The starting design is a nanobody that lies across a largely helical face of an opioid growth factor receptor-related protein from Gammaproteobacteria. All structures and effects described here come from computation rather than experiment.

Target sequence: HFWLEHDHKYIQVLFPIDEGTKFNQHAPLVTQADREAFANSEELRIAHLKVLDLLLDFWGLQRDGCEISSLLELSPANHVWLKSHDHNQLRLTRAIRSLYLLGNEQIAANLCDFLVAAARETGMVSDKTVEYWRNALKG

Starting nanobody sequence: EVQLVESGGGLVQAGGSLRLSCAASGSLSDVIFVGWYRQAPGKQRVVVASILSSTFKRYSNSVKGRFTISRDNAKNTVYLQMNSLKPEDTAVYYCWLLGPKGGPYWGQGTQVTVSS

The predicted pose of the binder on its target:
Amino acid sequence: HFWLEHDHKYIQVLFPIDEGTKFNQHAPLVTQADREAFANSEELRIAHLKVLDLLLDFWGLQRDGCEISSLLELSPANHVWLKSHDHNQLRLTRAIRSLYLLGNEQIAANLCDFLVAAARETGMVSDKTVEYWRNALKG
Amino acid sequence: EVQLVESGGGLVQAGGSLRLSCAASGSLSDVIFVGWYRQAPGKQRVVVASILSSTFKRYSNSVKGRFTISRDNAKNTVYLQMNSLKPEDTAVYYCWLLGPKGGPYWGQGTQVTVSS
């Protein structure tokens, strides 16, 4: 997982979204054709969930069907995204958005719900980050 | 652990073509993503092309229409066909893949130099 932590460019390939960033104009954006391709292909939606499962493991989480959970006690030691200003908080926002756009809306919503509940339970995540996570489901 | 070895780089004139190959030491059958990145001198490594699952291909805007990514699971090899090459394509090209249980795994790179 060391490479996943330090190569921020991979997240943009694995979880494409419909908005670019000022600092990475090389990553292709999700198009309407991409959304239709994923909507029409269970294979692509399943492949995207396999990517999610690898990242969930790195984030200290797991998926069973549509449900997101943690086998470990919620803590910064077990969940890097509970650390203040951790880059993984933004990576989670991107994952939620990409899953939502590309045909896994329920799983995106369940991931968001889990993260928001964890933020409320621990008090370790800023209101701004929670707002970003929720807004990833809009539009 | 999967080892990746790139080949096919070299010196080519602008407008020319090259085909890069990436031989994997293990089976590609369960691989989730395969792709190519490149790193120009003094720049960060950036994505060029990728395949999700077996068929979903994506390309950076700078190479779209000129480059084609493909894979041959029988040969455990990923390819990048590069046409209409430009001096701006000069870089070290790296193959990478994401497997079901780990990764990403990277090759050591192959140099492509496009002369004007």

Residues are numbered sequentially along each chain, not by an antibody scheme. In CDR1, the binder's I32 touches target K50, and its F33 rests against target V13, L14 and V51. In CDR2, binder L52 and F56 cover a patch around target F38 and L44, while S53 and S54 hydrogen-bond to target E43. Binder R58 lies along a target loop, bonding to the backbone of P28 and L29, and forms a salt bridge with target D34. In CDR3, binder L98 meets target L14, V51 and L54, and P104 meets target W3 and L4. The framework adds contacts with target W3, V13 and H26.

Each variant carries substitutions in the binder and is compared with the working design, the best one so far.

## Variant 1: positions 33 and 53

Changing F to Y at position 33 and S to R at position 53 is expected to weaken binding greatly. No reliable pose emerges, so the reasons are conjecture. Tyrosine would bring a hydroxyl toward the nonpolar target residues V13, L14 and V51, and arginine may be too long where serine bonds to target E43. The starting design stays.

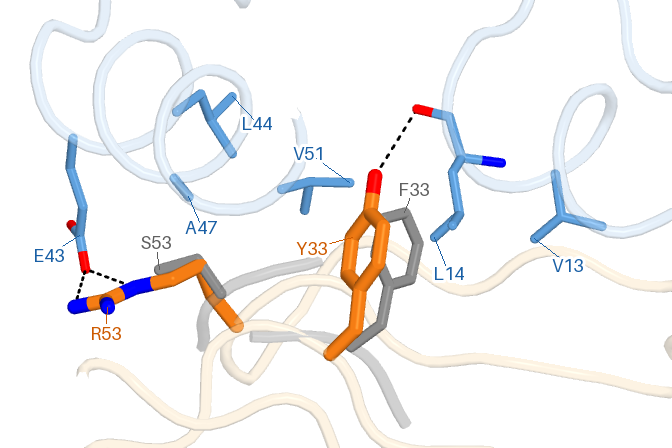
F to Y at position 33 and S to R at position 53 near target V13, L14, V51 and E43, with old side chains gray, new ones orange and target residues blue. The close-ups each come from a single predicted structure, whose polar contacts are dashed; only those that persist from model to model count as bonds in the text.

## Variant 2: positions 33 and 58

The binder with F to V at position 33 and R to M at position 58 is predicted to outbind the working design. The smaller V33 touches only target L14. M58 gives up arginine's salt bridge and backbone bonds but lies against target P16, P28 and L29, nonpolar residues that plausibly suit methionine. Either substitution could supply the gain, and both are carried forward.

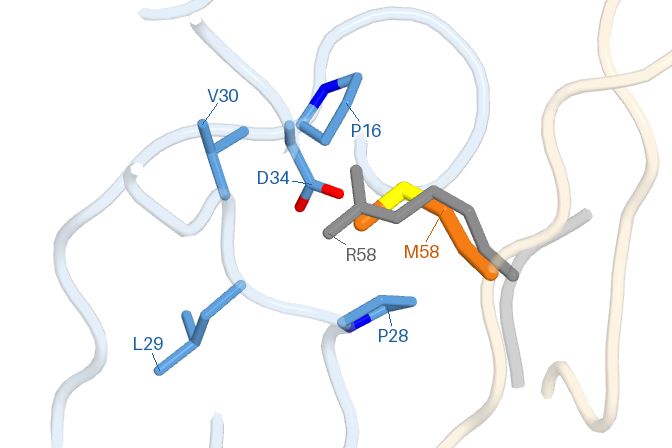
R to M at position 58, with target P16, P28, L29, V30 and D34.

## Variant 3: positions 32, 34 and 104

Modelling places I to L at position 32, V to A at position 34 and P to S at position 104 level with the working design. L32 reaches beyond target K50 to V51 and L54, while position 34 has no lasting contact either way. S104 touches target W3, whereas proline in the working design touches Y10. Binder S54 loses its bond to target E43, perhaps offsetting the added packing. Nothing is kept.

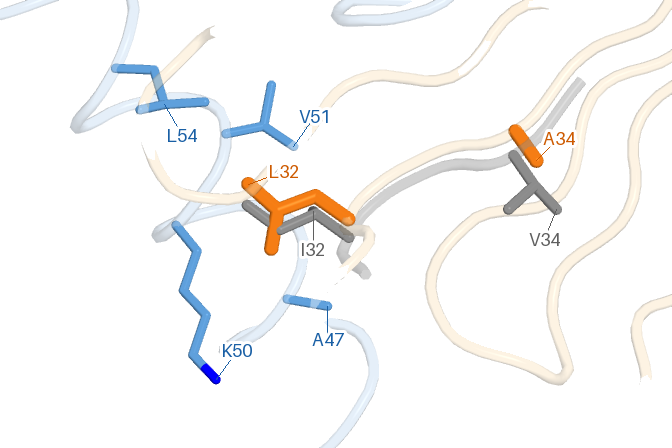
I to L at position 32 and V to A at position 34, with target A47, K50, V51 and L54.

## Variant 4: positions 32, 55 and 100

With I to L at position 32, T to V at position 55 and P to E at position 100, the predicted grip on the target holds about steady. L32 adds target V51, and position 55 still only grazes target L44. E100, replacing a proline that brushes target L54, forms a salt bridge with target K50. Binder S54 again loses its bond to target E43, and the working design stands.

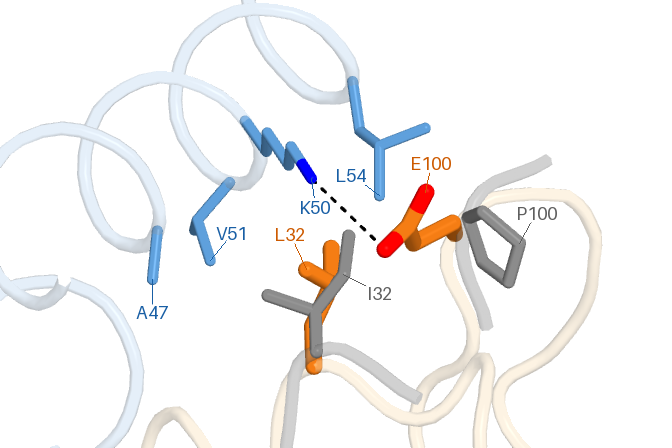
I to L at position 32 and P to E at position 100, with target A47, K50, V51 and L54.

## Variant 5: positions 30 and 101

When it comes to D to N at position 30 and K to R at position 101, computed binding stays about where it was. Neither residue at position 30 engages the target steadily, and R101 skims target L54 just as lysine does. These mild substitutions at the margin are not adopted.

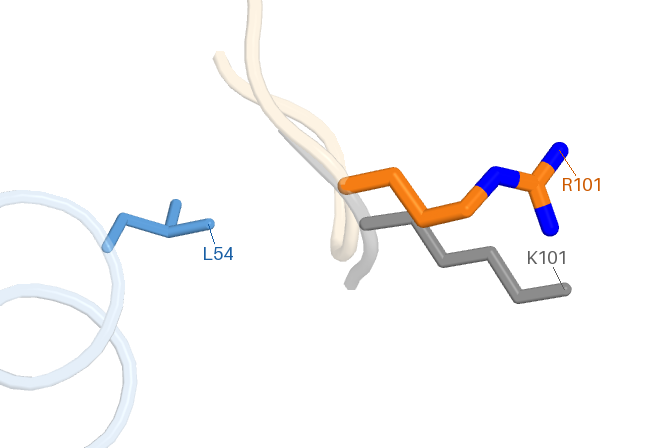
K to R at position 101, with target L54.

## Variant 6: positions 58 and 104

In the model, M to Q at position 58 and P to E at position 104 render the binder less sticky toward the target. Q58 keeps target P16 and P28, loses L29 and bonds to the backbone of V13. E104 adds a hydrogen bond to target Y10. Polar groups must shed water to enter an interface, and these bonds may not repay that cost. Both substitutions are dropped.

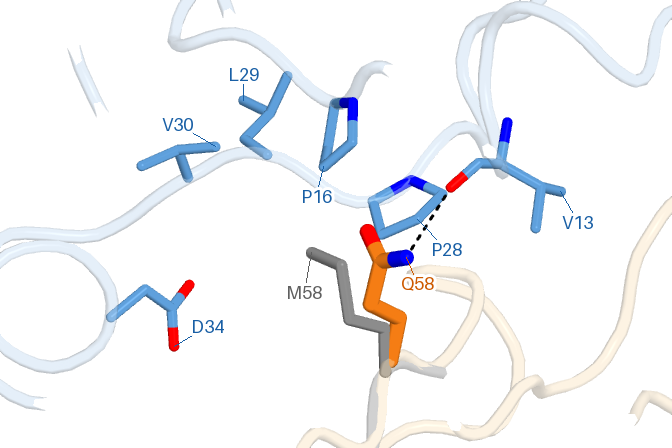
M to Q at position 58, with target V13, P16, P28 and L29.

## Variant 7: positions 32 and 58

Combining I to L at position 32 with M to Q at position 58 is expected to leave binding much as it is. L32 spreads across target K50, V51 and L54, while Q58 again lets go of target L29. A gain may cancel a loss, or glutamine may be harmless and E104 responsible for the previous decline. The working design is unchanged.

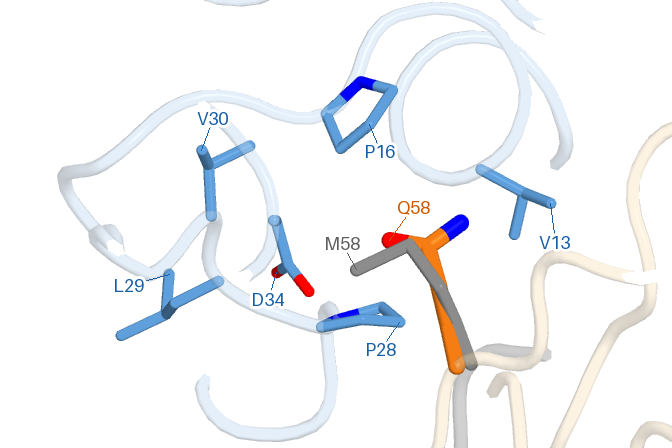
M to Q at position 58, with target P16, P28, L29 and V30.

## Variant 8: positions 32, 100 and 104

The binder with I to L at position 32, P to E at position 100 and P to S at position 104 outbinds the working design in the prediction. L32 sits against target A47, K50 and V51, E100 pairs with K50, and S104 touches target W3. Binder L52 gains target H48, although S54 loses its bond to target E43.

Each substitution has appeared before without a net gain, so the benefit may require the combination, or the absence of A34 and V55. All three enter the working design.

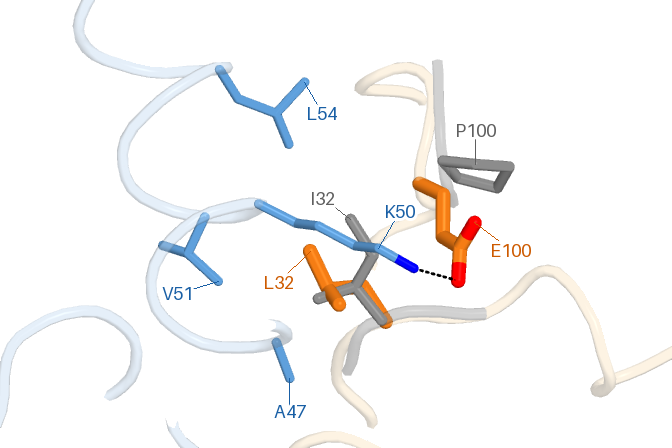
I to L at position 32 and P to E at position 100, with target A47, K50, V51 and L54.

## Variant 9: positions 56 and 58

Computation places F to V at position 56 with M to Y at position 58 far below the working design. The complex has no dependable pose. Valine may be too short to cover target D34, F38 and L44, and a rigid tyrosine may fit poorly where methionine follows target P16, P28, L29 and V30. The variant is discarded.

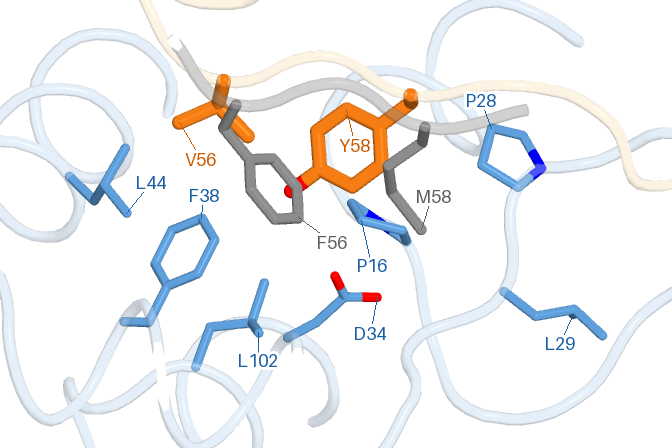
M to Y at position 58 and F to V at position 56, with target P16, P28, L29, D34, F38 and L44.

## Variant 10: positions 56 and 102

Given F to I at position 56 and G to Q at position 102, the modelled hold on the target loosens sharply. I56 retains target F38 and L44 but loses D34. Q102 lacks the backbone hydrogen bond that glycine makes to target W3. Binder L32 and L52 also withdraw from target A47, suggesting a wider shift. Neither substitution is retained.

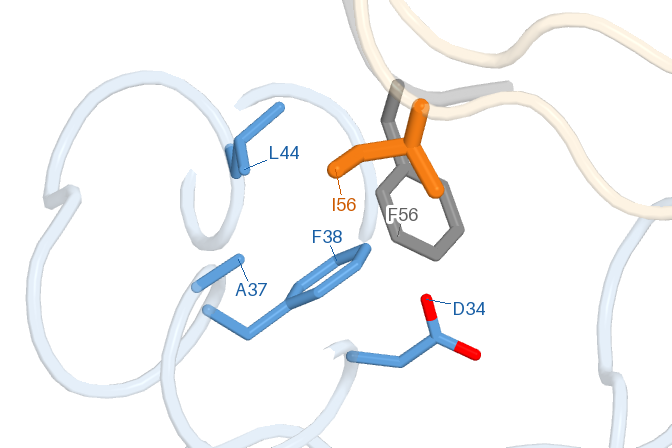
F to I at position 56, with target D34, A37, F38 and L44.

## Variant 11: positions 56 and 102

As for F to L at position 56 and G to L at position 102, predicted binding gets much worse. Once more, position 56 loses target D34 and position 102 its bond to target W3. Since polar and nonpolar replacements both break that bond, the loop may need glycine's flexibility, though the cost cannot be separated from losing the ring at position 56. The working design remains.

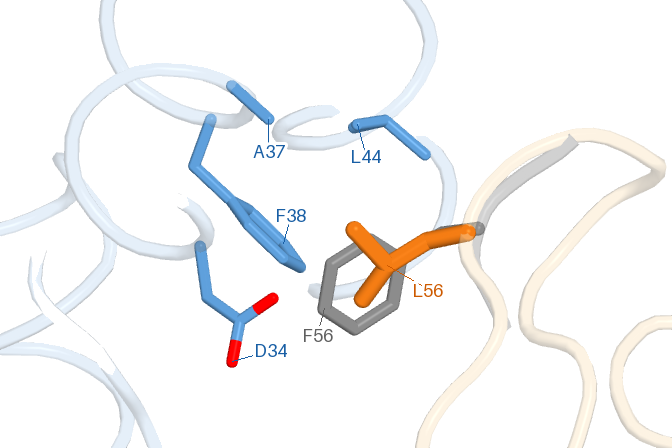
F to L at position 56, with target D34, A37, F38 and L44.

## Variant 12: positions 56 and 104

Together, F to M at position 56 and S to D at position 104 make the modelled binder less sticky. M56 preserves the contacts with target D34, F38 and L44, but may fill the patch less well than a flat ring. D104 keeps target W3 and bonds to Y10, while binder W96 loses target V13. As in variant 6, an acid bonding to Y10 accompanies a decline, and the pair is set aside.

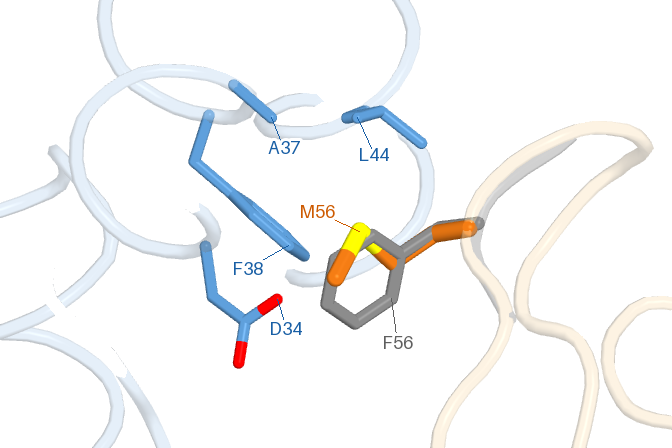
F to M at position 56, with target D34, A37, F38 and L44.

## Variant 13: positions 32, 59 and 100

Introducing L to F at position 32, Y to V at position 59 and E to K at position 100 is expected to weaken binding severely. With no credible pose, causes are uncertain. Phenylalanine may crowd target A47 and V51, and K100 would put a like charge beside target K50. Binder Y59 only brushes target P28 but could support its own loop. None is carried forward.

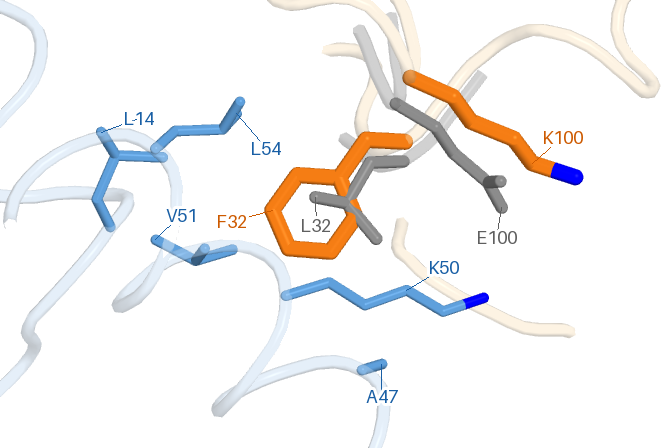
L to F at position 32 and E to K at position 100, laid onto the earlier design's pose, with target A47, K50, V51 and L54.

## Variant 14: positions 52, 58 and 99

The binder with L to N at position 52, M to Y at position 58 and G to E at position 99 is predicted to fall far short of the working design. Again the pose is unresolved. Asparagine would put a polar amide where leucine meets target F38, A47 and H48, and glutamate a charge near target L54. Tyrosine at position 58 accompanies a lost pose as in variant 9, which is suggestive but not decisive. The working design stands.

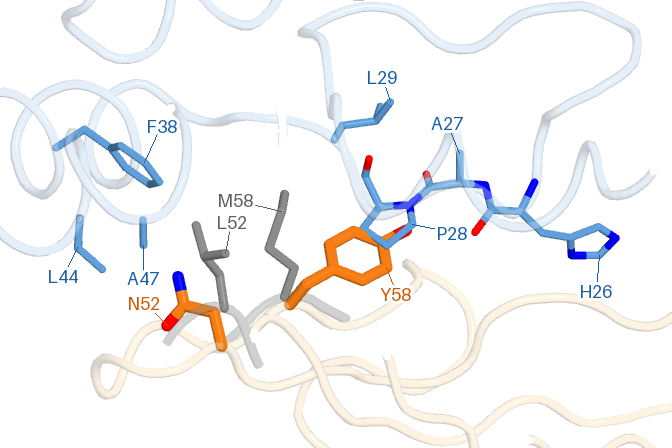
M to Y at position 58 and L to N at position 52, laid onto the earlier design's pose, with target P28, L29, F38, L44 and A47.

## Variant 15: positions 32 and 104

The calculation puts L to W at position 32 with S to F at position 104 far below the working design. W32 keeps target K50 and reaches L54 but leaves A47 and V51, while F104 touches target W3 and Y10. The salt bridge from binder E100 to target K50 disappears. The added bulk seems to displace existing contacts, and the variant is dropped.

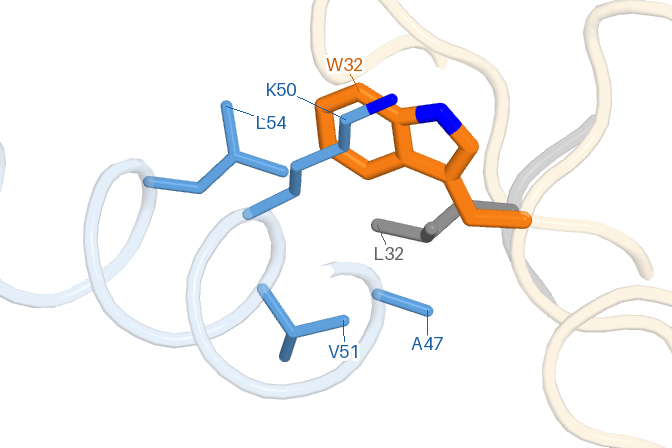
L to W at position 32, with target A47, K50, V51 and L54.

## Variant 16: positions 98 and 101

With L to P at position 98 and K to Y at position 101, the predicted grip slackens greatly. Leucine spans target W3, L14 and L54, whereas proline scarcely reaches L14. Y101 finds target D57 and F58, but binder E100 loses its salt bridge and S104 leaves target W3. Proline's constrained backbone may reshape CDR3. Neither substitution is kept.

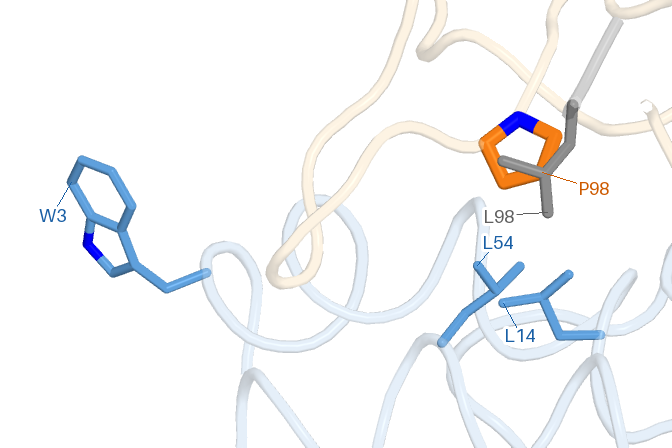
L to P at position 98, with target W3, L14 and L54.

## Variant 17: positions 50, 98 and 99

For S to P at position 50, L to I at position 98 and G to K at position 99, computed binding gets worse. P50 adds target P28 to serine's contact with V13. However, I98 keeps only target W3 and L14, and K99 loses glycine's faint touch on L54. Isoleucine branches nearer the backbone than leucine, which may explain its lost reach to target L54. The working design stays.

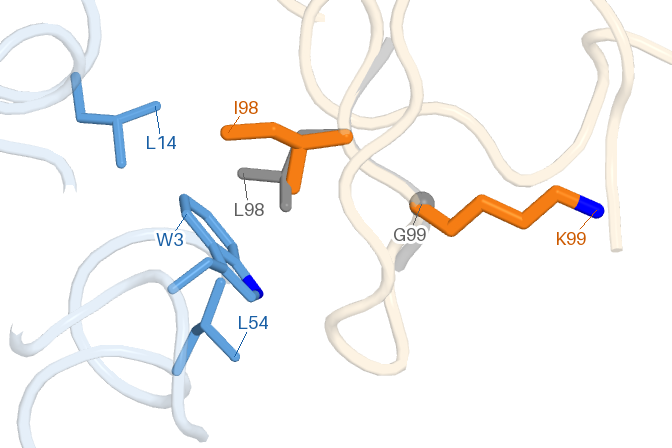
L to I at position 98 and G to K at position 99, with target W3, L14 and L54.

## Variant 18: positions 32 and 100

Pairing L to W at position 32 with E to K at position 100 leaves the binder less sticky in the model. Here W32 maintains leucine's contacts with target A47, K50 and V51, though binder L52 loses target H48. K100 cannot bridge to target K50 and merely grazes L54. Charge reversal is a plausible cause, but tryptophan may contribute. Both are left out.

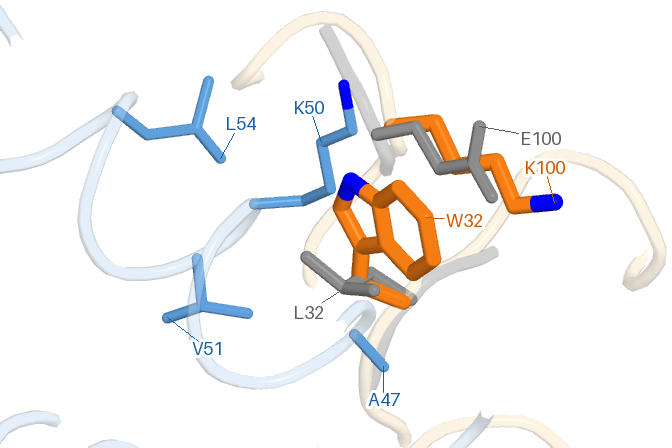
L to W at position 32 and E to K at position 100, with target A47, K50, V51 and L54.

## What the target favors

The best design overall is variant 8, predicted to bind far better than the start, with a confidently modelled interface. It carries L32, V33, M58, E100 and S104.

Final sequence: EVQLVESGGGLVQAGGSLRLSCAASGSLSDVLVVGWYRQAPGKQRVVVASILSSTFKMYSNSVKGRFTISRDNAKNTVYLQMNSLKPEDTAVYYCWLLGEKGGSYWGQGTQVTVSS

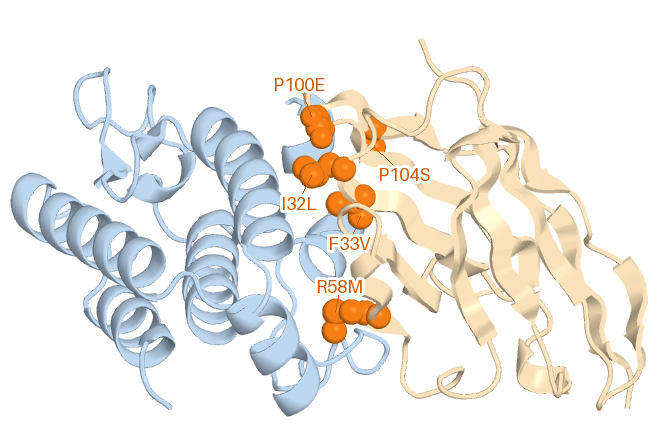
The whole final complex, with the target pale blue, the binder pale orange and side chains that differ from the start as orange spheres.

The predictions favor a mostly nonpolar interface with closely matched shapes, although no variant isolates a single substitution. In CDR1, they favor leucine at position 32 against target A47, K50 and V51, with a small valine at position 33. In CDR2, they favor L52 and aromatic F56 around target F38, and flexible M58 along the target's P28 loop. In CDR3, L98 spans target W3, L14 and L54, and W96 covers target Y10, V13 and L14.

Polar contacts complete the site. Binder E100 pairs with target K50, S53 bonds to target E43, and framework Y37 bonds to the backbone of target K9. The backbone of binder G102 bonds to target W3, with the small S104 alongside.

The predictions disfavor designs with large rings at positions 32 or 58, nonaromatic residues at 56, proline or isoleucine at 98, lysine at 100, replacements for glycine at 102, or acids at 104. Added contacts or hydrogen bonds do not by themselves ensure better predicted binding, especially when existing contacts are lost.